# Side-chain variants of a helical minibinder against a MalT-like TPR domain

## The starting template and its footprint

The target is the MalT-like TPR region domain-containing protein from *Pseudoalteromonas* sp. NBT06-2, or possibly one domain of it. The binder is a 92-residue helical minibinder. Every structure and every binding effect described here is computed; none has been measured.

Target sequence: MTGKLKLAAKLAKQKATIYASEENYLLASRLAVQSGDIASAAKLMEQVIKFKENKENLLKLHEYSRWQGNLVSALQVSLKLLKYQPNEKQLRAGLEEASSIADLAAMSDFYFVLVQKQWLKNDEYESWLTITDKAYGAEYVVTQLEKILKDLILIAF

Starting binder sequence: MSEEEEIKALGAALAKKYEKKKKAVLESGDREAMLKFAQELANLAQRARKLAEENDDEELKKTLKEIEKLHYDFTQSPEYQEVIRELRRARR

Co-folded model of the target and the binder:
Amino acid sequence: MTGKLKLAAKLAKQKATIYASEENYLLASRLAVQSGDIASAAKLMEQVIKFKENKENLLKLHEYSRWQGNLVSALQVSLKLLKYQPNEKQLRAGLEEASSIADLAAMSDFYFVLVQKQWLKNDEYESWLTITDKAYGAEYVVTQLEKILKDLILIAF
Amino acid sequence: MSEEEEIKALGAALAKKYEKKKKAVLESGDREAMLKFAQELANLAQRARKLAEENDDEELKKTLKEIEKLHYDFTQSPEYQEVIRELRRARR
Repeated sequence: MTGKLKLAAKLAKQKATIYASEENYLLASRLAVQSGDIASAAKLMEQVIKFKENKENLLKLHEYSRWQGNLVSALQVSLKLLKYQPNEKQLRAGLEEASSIADLAAMSDFYFVLVQKQWLKNDEYESWLTITDKAYGAEYVVTQLEKILKDLILIAF
Repeated sequence: MSEEEEIKALGAALAKKYEKKKKAVLESGDREAMLKFAQELANLAQRARKLAEENDDEELKKTLKEIEKLHYDFTQSPEYQEVIRELRRARR
């Protein structure tokens, strides 16, 4: 049984290499997962995203990257996900990934969306401002604060 | 051996071991190794924080602070900062 899954995954990968398309790379990636080869599944999903970058494909690559423990790859995907209306769980995963490698600019980017969505905890605001100052400078902090305060005033009224 | 016992056993010895590894990784110039080491320390800090909160254990809190200091010192190094700048440039 297991040998047939591994053979199918190998053949699907070979087919995708020869006949490159979103569909062929997706099938190969799915079979790689089923055969237990998450490293290959992630690499194949990278090829899928080259053909079609959307939220669904990015979430698959993110999942496989996290299963591998490859937080650098996961972070790059989380940053791309910012364009696709990520939920709080997805934003916090990105924040954790950025923090793990001390990528302050990425941390600031995730924090800002959490603030805009009103999902940032009260005790996290100082960290957001400090990290944003370190990453982008004080004028950028002021600009972001003014934008958030303007949005909050408009909501209250 | 429980995860709590593993982290406690790694306490002060952990700092000494990982300080040697920090030095070796920085001297290697290996960018992938530097990123992996930062992730390793962050993962260890996360596990220590969870255990310290669940058990309200002062020894684990001390170990957590030591791991966090090591992560901070490593990620503030000039060699590592260059890796992060390169990573940011590659995103375009």

The binder lays its helices 3, 4 and 5 against two stretches of the target: one from Gln68 to Leu79, the other from Glu96 to Ala106. On helix 3, Leu35 packs against target Val72 and Ile101, Gln39 hydrogen-bonds the backbone of Leu71, Ala42 rests on Ser100, and Gln46 hydrogen-bonds Glu96. On helix 4, His71 hydrogen-bonds the backbone of Ser100 and Thr75 touches Ala102. On helix 5, Tyr80 and Ile84 cover Ile101, while Arg88 and Arg91 both form salt bridges with Asp103. Each variant below is compared with the current template, which is replaced only when a variant is predicted to bind better.

## Helix 5 and the Asp103 corner

A38M/Q46F/Y80F/R88A changes two positions on helix 3 and two on helix 5. In the template, Ala38 makes slight contact with target Ser100 and Ile101, and Gln46 hydrogen-bonds Glu96. Tyr80 packs on Ile101 and hydrogen-bonds its backbone; Arg88 pairs with Asp103 and packs on Ala105. According to the structural model, A38M/Q46F/Y80F/R88A sharply decreases binding to the target, so the template stands. The binder no longer settles in a reliable position, and no new contacts can be read. Three of the four mutations remove polar or charged groups that serve the target, a likely but unseparated cause.

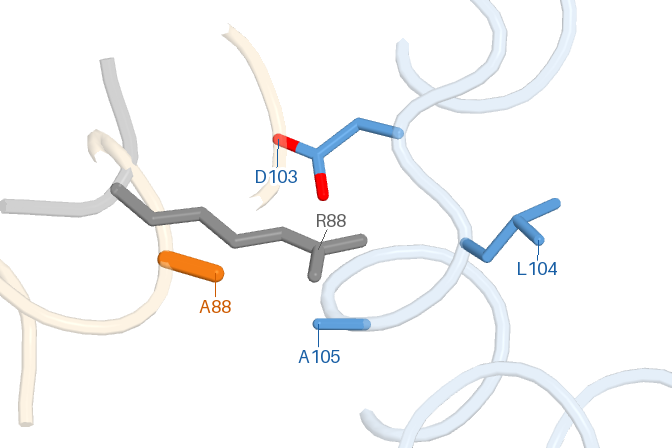
Close-up of R88A near target Asp103, Leu104 and Ala105, with the old side chain gray, the new one orange and the target's residues blue. Dashes in these pictures mark polar contacts in a single prediction; the discussion ignores those that don't recur across predictions.

H71N/I84M/R88F touches helices 4 and 5. His71 hydrogen-bonds the backbone of target Ser100, Ile84 packs on Ile101 and Asp103, and Arg88 holds its salt bridge with Asp103 while packing on Ala105. Entry — H71N/I84M/R88F, binder against the target: a large predicted regression from the template, which is kept. Asn71 preserves the hydrogen bond to Ser100. Met84 moves to Ala102 and Asp103, and Phe88 packs on Ala105 and Tyr136. Elsewhere, Gln39 and Asn43 gain hydrogen bonds to the target backbone, but Gln46 loses Glu96 and Arg91 loses its hydrogen bond to Gln76. A plausible factor is that Phe88, being nonpolar, cannot answer the charge of Asp103.

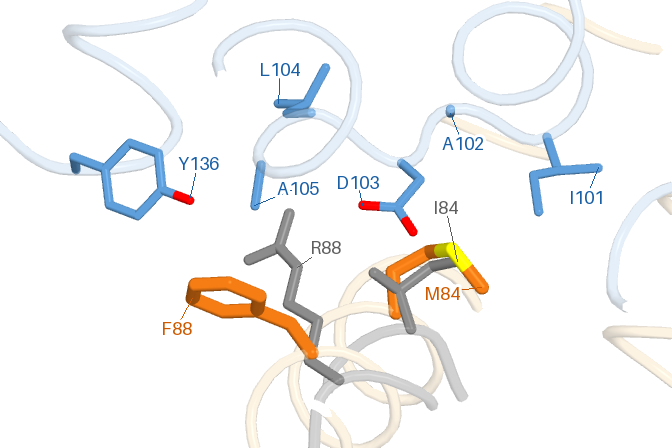
Close-up of R88F and I84M, with target Ile101, Ala102, Asp103, Leu104, Ala105 and Tyr136.

R91Y is a single mutation near the end of helix 5. Arg91 hydrogen-bonds target Gln76, packs on Gln76 and Leu79, and forms a salt bridge with Asp103. When R91Y is modeled, the complex with the target is destabilized, and the template is retained. Tyr91 still packs on Gln76 and Leu79, but its hydrogen bond and salt bridge are gone. Leu87 gains Val72 and Arg88 gains a hydrogen bond to Tyr136, while Gln46 lets go of Glu96. The missing positive charge opposite Asp103 probably matters more than the packing that survives.

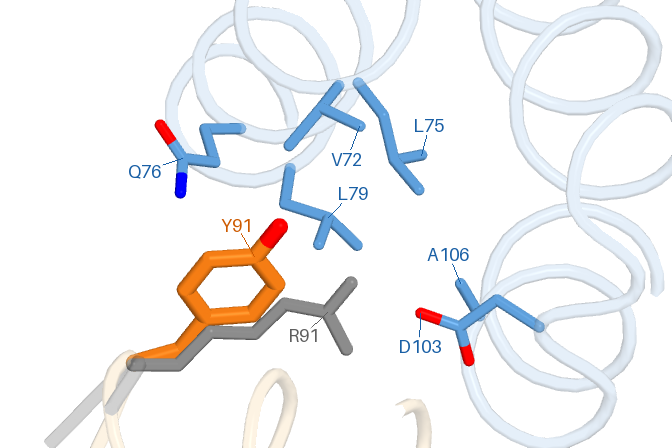
Close-up of R91Y, with target Val72, Leu75, Gln76, Leu79, Asp103 and Ala106.

H71Q/I84R/L87A returns to helices 4 and 5. His71 hydrogen-bonds the backbone of Ser100, Ile84 packs on Ile101 and Asp103, and Leu87 lightly brushes Val72, Gln76, Ile101 and Asp103. In the H71Q/I84R/L87A variant, the predicted bond with the target is far weaker than in the template, which remains in place. No dependable placement of the binder emerges. I84R puts a charged side chain where a nonpolar one covered Ile101, which may contribute, though the three mutations cannot be told apart.

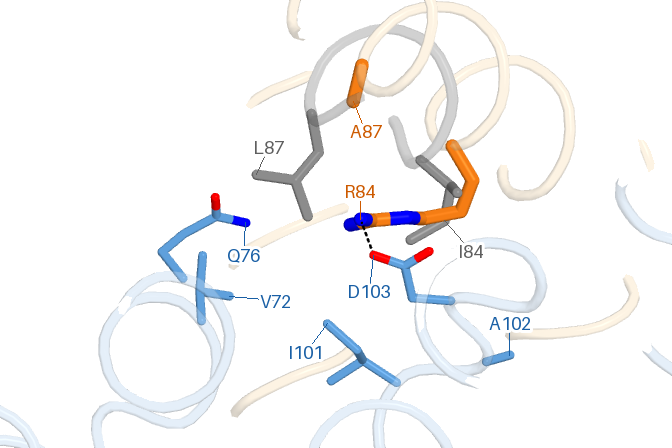
Close-up of I84R and L87A, with target Val72, Gln76, Ile101, Ala102 and Asp103.

R88Q changes Arg88 alone, the helix 5 residue that pairs with Asp103 and packs on Ala105. According to the structural model, R88Q increases binding to the target, and the mutation is carried forward into a new template. Gln88 replaces the salt bridge with a hydrogen bond to Asp103, and Leu87 now packs on Val72. The contacts do not fully explain the gain. One reading is that a neutral polar side chain is enough here, since Arg91 still supplies a positive charge to Asp103.

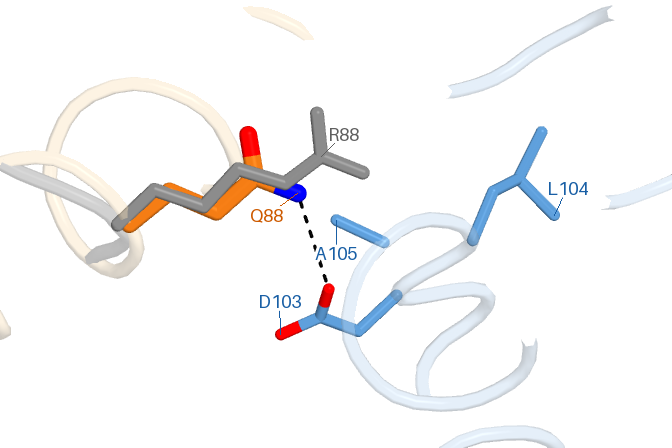
Close-up of R88Q, with target Asp103, Leu104 and Ala105.

## The Ile101 patch and its neighbors

L35Y/I84Q/R91K spans helices 3 and 5. In the new template, Leu35 packs on target Val72 and Ile101, and Ile84 on Ile101. Arg91 hydrogen-bonds Gln76, packs on Leu79 and pairs with Asp103. Entry — L35Y/I84Q/R91K, binder against the target: a large predicted regression from the template, so none of the three is kept. The binding position becomes unreliable. I84Q and L35Y both bring polar groups to a nonpolar patch, which could be part of the cause; K91 keeps the charge, so charge alone does not account for the result.

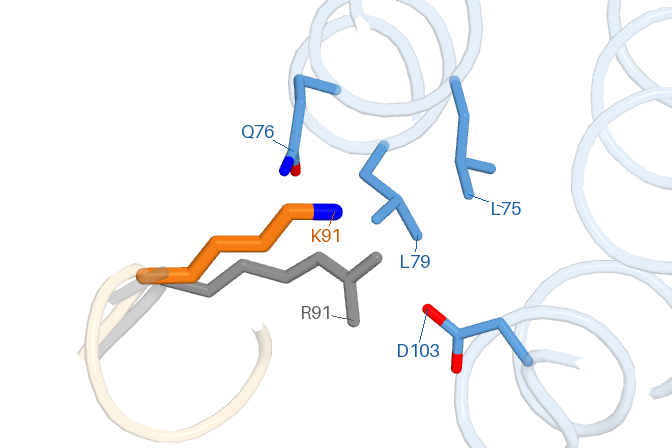
Close-up of R91K, the variant laid onto the earlier design's pose, with target Leu75, Gln76, Leu79 and Asp103.

A42V/H71Y/Q88E alters one residue on each of the three contacting helices. Ala42 packs on Ser100, His71 hydrogen-bonds the backbone of Ser100, and Gln88 hydrogen-bonds Asp103. When A42V/H71Y/Q88E is modeled, the complex with the target is strongly destabilized, and the template is unchanged. Val42 still packs on Ser100, and Tyr71 hydrogen-bonds the backbone of Ser99 and Ala102 instead of Ser100. Glu88 packs on Ala105 but sits close to Asp103. Gln46 loses Glu96, and Arg91 loses its hydrogen bond to Gln76. Repulsion between the negative charges of Glu88 and Asp103 is a likely contributor.

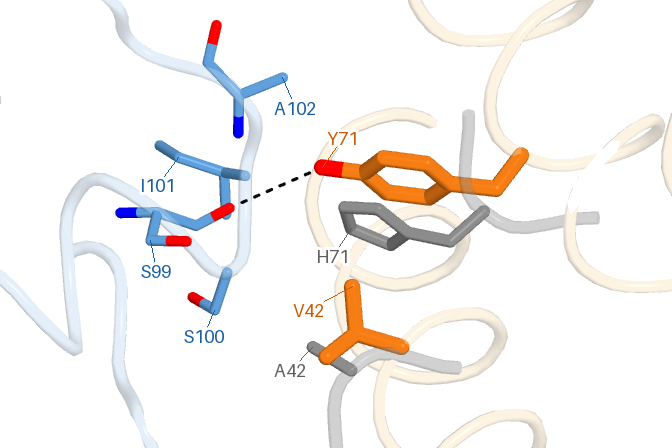
Close-up of H71Y and A42V, with target Ser99, Ser100, Ile101 and Ala102.

R91E isolates Arg91, with its hydrogen bond to Gln76, packing on Leu79 and salt bridge with Asp103. In the R91E variant, the predicted bond with the target is far weaker than in the template, which is retained. Glu91 still packs on Leu79 but now faces Asp103 with a like charge. Gln88 gains Ala105, and Arg92 reaches Asp109 and Tyr136; Gln39 loses its packing on Ile101 and Gln46 its bond to Glu96. Reversing the charge beside Asp103 is the simplest explanation, and the new contacts of Arg92 evidently do not compensate.

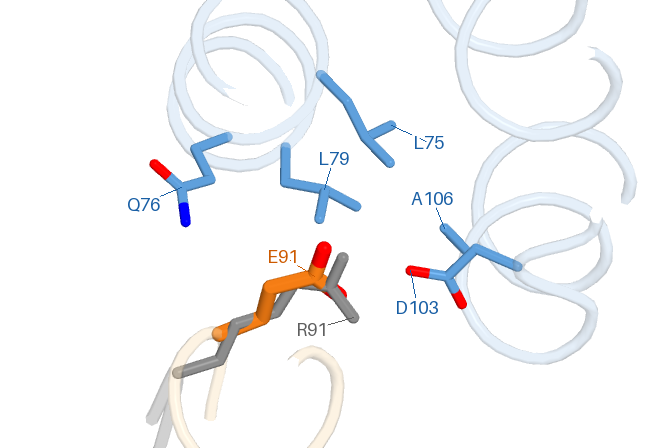
Close-up of R91E, with target Leu75, Gln76, Leu79, Asp103 and Ala106.

L35V/A42L/Q46L stays within helix 3. Leu35 packs on Val72 and Ile101, Ala42 on Ser100, and Gln46 hydrogen-bonds Glu96. According to the structural model, L35V/A42L/Q46L greatly decreases binding to the target; the template holds. The model gives no trustworthy arrangement at the interface. Q46L leaves Glu96 without a polar partner, one possible reason among three entangled changes.

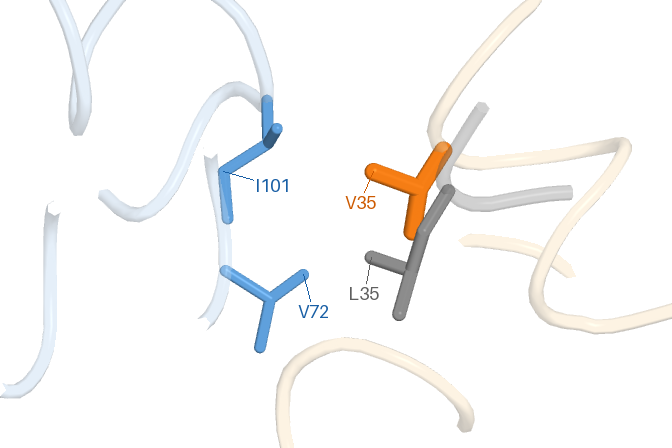
Close-up of L35V, with target Val72 and Ile101.

## The outer faces and the Leu71 edge

K21R/E53A/Y72L lies on helices 2, 3 and 4, at residues that make no steady contact with the target. Entry — K21R/E53A/Y72L, binder against the target: no predicted change from the template, to a close approximation, and the mutations are not adopted. The three new side chains also stay clear of the target, though Ile84 picks up packing on Asp103. The result fits their distance from the interface.

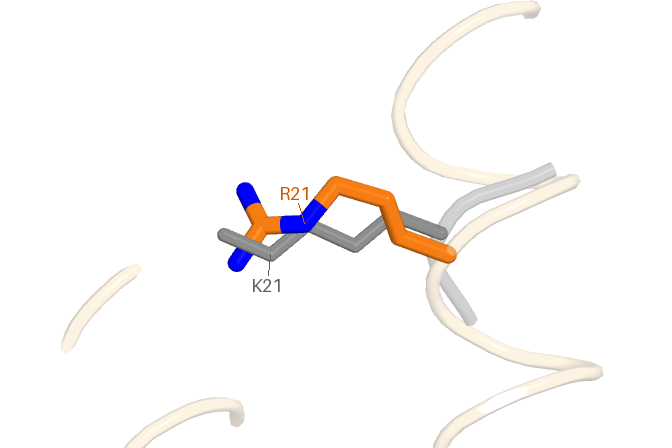
Close-up of K21R, with no target residue close enough to be drawn.

N43M alters a helix 3 residue that only grazes target Leu71. When N43M is modeled, the complex with the target is essentially unaffected, and Asn43 stays in the template. Met43 also grazes Leu71, while Leu87 loses its packing on Val72. With so little contact before or after, a small effect is unsurprising.

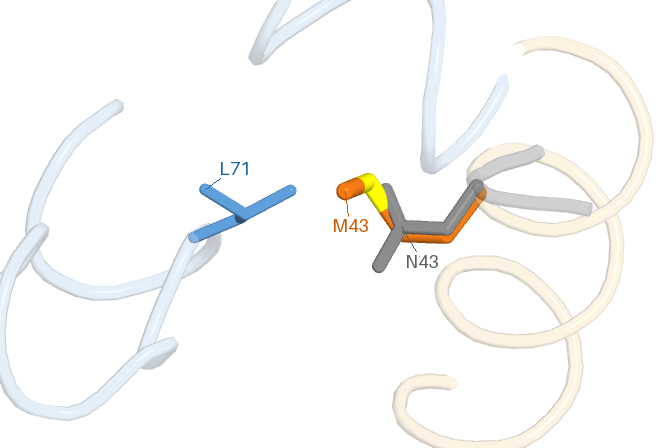
Close-up of N43M, with target Leu71.

N43K places a charged side chain at the same position, where Asn43 makes its passing contact with Leu71. In the N43K variant, the predicted bond with the target is about as strong as in the template, which is again kept. Lys43 has no steady target contact. Its charge apparently finds neither a partner nor a penalty here.

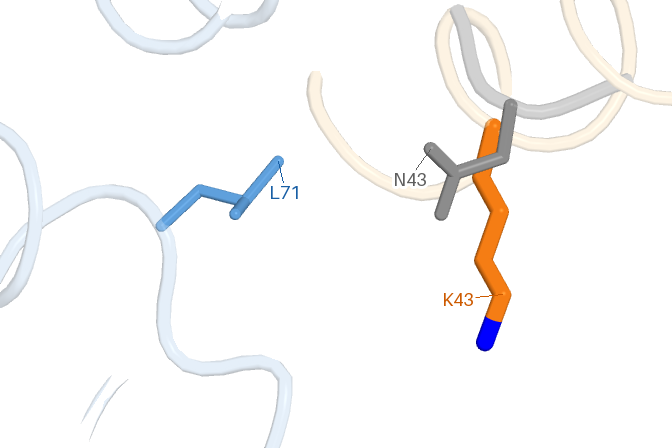
Close-up of N43K, with target Leu71.

## Helices 3 and 4 against Ser100 and Ile101

A38P/H71Q/Y80D/I84L reaches across helices 3, 4 and 5. Ala38 lightly meets Ser100 and Ile101, and His71 hydrogen-bonds the backbone of Ser100. Tyr80 packs on Ile101 and hydrogen-bonds its backbone, and Ile84 packs on Ile101. According to the structural model, A38P/H71Q/Y80D/I84L severely decreases binding to the target, leaving the template as it was. The binder's placement is too uncertain to read contacts from. Proline is poorly tolerated within helices, so A38P may disturb helix 3 itself, but the other mutations could also contribute.

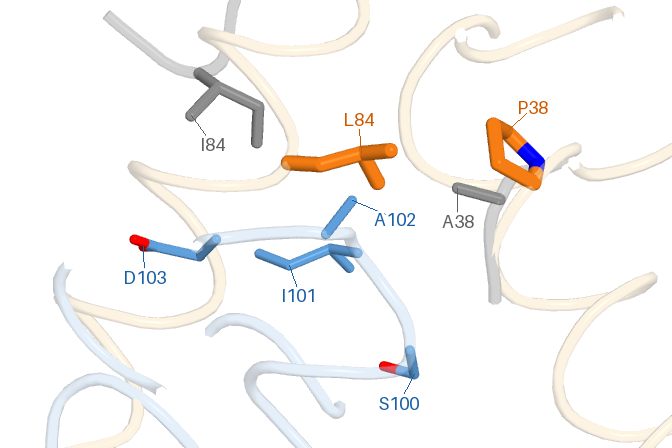
Close-up of I84L and A38P, the variant laid onto the earlier design's pose, with target Ser100, Ile101, Ala102 and Asp103.

L35D/A38W/Q39M/H71D changes three helix 3 residues and one on helix 4. Leu35 packs on Val72 and Ile101, and Ala38 is lightly in touch with Ser100 and Ile101. Gln39 hydrogen-bonds the backbone of Leu71 and packs on Leu71 and Ile101, and His71 hydrogen-bonds the backbone of Ser100. Entry — L35D/A38W/Q39M/H71D, binder against the target: a large predicted regression from the template, which stays. Once more the binder has no reliable position. L35D sets a negative charge against nonpolar Val72 and Ile101, a probable but not isolated problem.

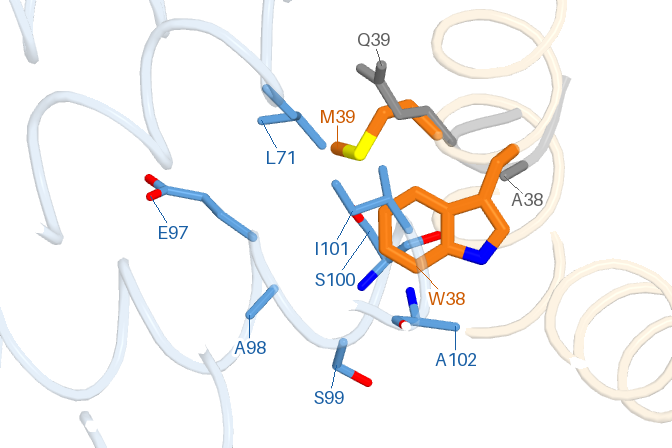
Close-up of Q39M and A38W, the variant laid onto the earlier design's pose, with target Leu71, Glu97, Ala98, Ser99, Ser100, Ile101 and Ala102.

## The Val72 groove, Leu71 and Asp103

L35F/E68K/I84L combines a helix 3, a helix 4 and a helix 5 mutation. Leu35 packs on Val72 and Ile101, Glu68 has no steady target contact, and Ile84 packs on Ile101. When L35F/E68K/I84L is modeled, the complex with the target is stabilized, and all three mutations enter the template. Phe35 covers the same two residues as Leu35, Lys68 remains free of the target, and Leu84 packs on Asp103 instead of Ile101. Gln88 adds packing on Asp103 and Arg91 on Gln76, while Gln39 gives up Ile101. The larger nonpolar surface of Phe35 may help, but the gain belongs to the combination.

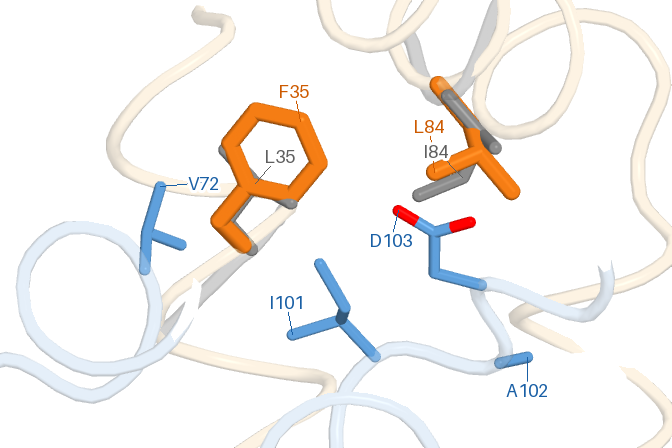
Close-up of L35F and I84L, with target Val72, Ile101, Ala102 and Asp103.

A42G/N43M/S77T/A90S works from this updated template. Ala42 packs on Ser100, whereas Asn43, Ser77 and Ala90 have no steady target contact. In the A42G/N43M/S77T/A90S variant, the predicted bond with the target is stronger than in the template, and all four mutations are carried forward. Gly42 only skims Ser100, but Met43 now packs on Leu71, Glu96 and Ser100. Thr77 stays out of contact, Ser90 comes lightly against Gln76, and Gln46 hydrogen-bonds the backbone of Glu96 rather than its side chain. Met43's nonpolar reach toward Leu71 is a plausible source of the gain; since N43M alone had little effect in the earlier template, its value seems to depend on its surroundings.

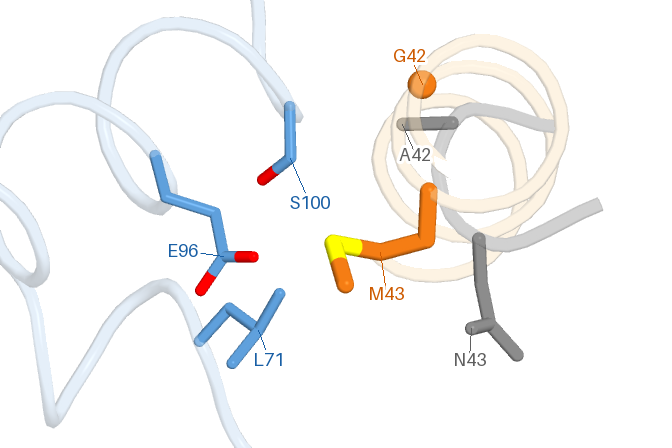
Close-up of N43M and A42G, with target Leu71, Glu96 and Ser100.

L84S/Q88N/R91K concentrates on helix 5. Leu84 packs on Asp103, and Gln88 hydrogen-bonds and packs on the same residue. Arg91 hydrogen-bonds Gln76, packs on Gln76 and Leu79, and pairs with Asp103. According to the structural model, L84S/Q88N/R91K strongly decreases binding to the target, and the template is not altered. No reliable pose remains to inspect. Each replacement is a smaller side chain, so reduced reach toward the target is a reasonable inference, without showing which change matters most.

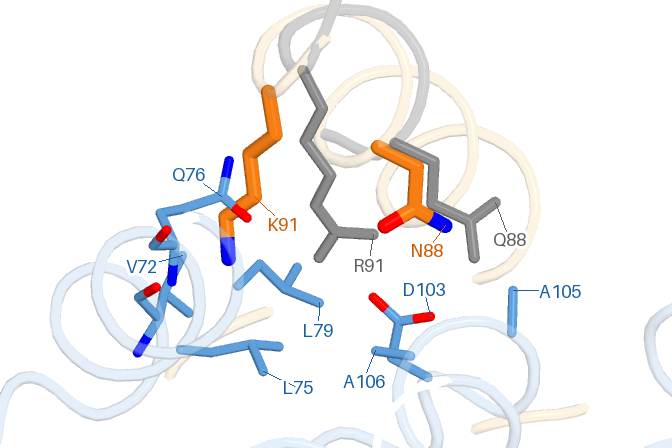
Close-up of R91K and Q88N, the variant laid onto the earlier design's pose, with target Val72, Leu75, Gln76, Leu79, Asp103, Ala105 and Ala106.

## The final complex and what the target wants

The best design overall is the template that carries R88Q, L35F/E68K/I84L and A42G/N43M/S77T/A90S. It is predicted to bind far better than the starting design, and its modeled interface is confident.

Final binder sequence: MSEEEEIKALGAALAKKYEKKKKAVLESGDREAMFKFAQELGMLAQRARKLAEENDDEELKKTLKEIKKLHYDFTQTPEYQEVLRELQRSRR

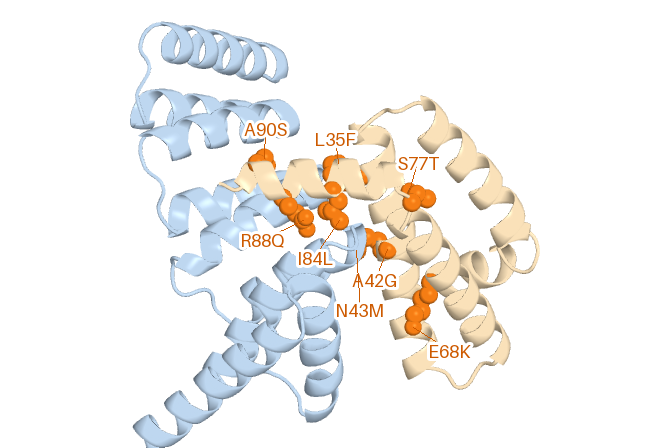
The whole final complex, with the target pale blue, the binder pale orange and the side chains that differ from the start shown as orange spheres.

The predictions speak most clearly at position 91. Arginine there meets Gln76, Leu79 and Asp103 together; tyrosine and glutamate, each tested alone, both weaken the modeled complex. Lysine appears only in failing combinations, so it is unproven rather than excluded. At position 88, glutamine improves on arginine by itself, which favors a neutral hydrogen-bonding side chain beside Asp103. A negative charge near Asp103 is best avoided.

Facing Val72 and Ile101, position 35 favors a large nonpolar side chain, with phenylalanine part of an improving set. Position 84 also seems to want a nonpolar residue. Leucine there belongs to both an improving and a failing combination, so its own contribution is unsettled. Tyr80 is worth keeping for its packing on Ile101 and its hydrogen bond to the backbone, although its replacements were never tested alone.

On helix 3, Gln39 and Gln46 supply polar contacts to the Leu71 and Glu96 regions, and every variant that replaces either one fares far worse, always alongside other changes. Methionine at position 43 appears useful next to glycine at 42, but not on its own in the earlier template. On helix 4, His71 bonds the backbone of Ser100, and no combination that replaces it succeeds. Thr75 touches Ala102 but was not varied.

In short, the predictions favor nonpolar bulk over Val72 and Ile101, polar side chains along the exposed backbone from Gly69 to Leu71 and at Ser100, and a single arginine at Asp103 with a neutral partner beside it. They advise against proline within the contacting helices and against acidic residues near Asp103, with less certainty wherever mutations were tested only together. Residues that stay clear of the target, such as 21, 53 and 72, can apparently vary with little effect.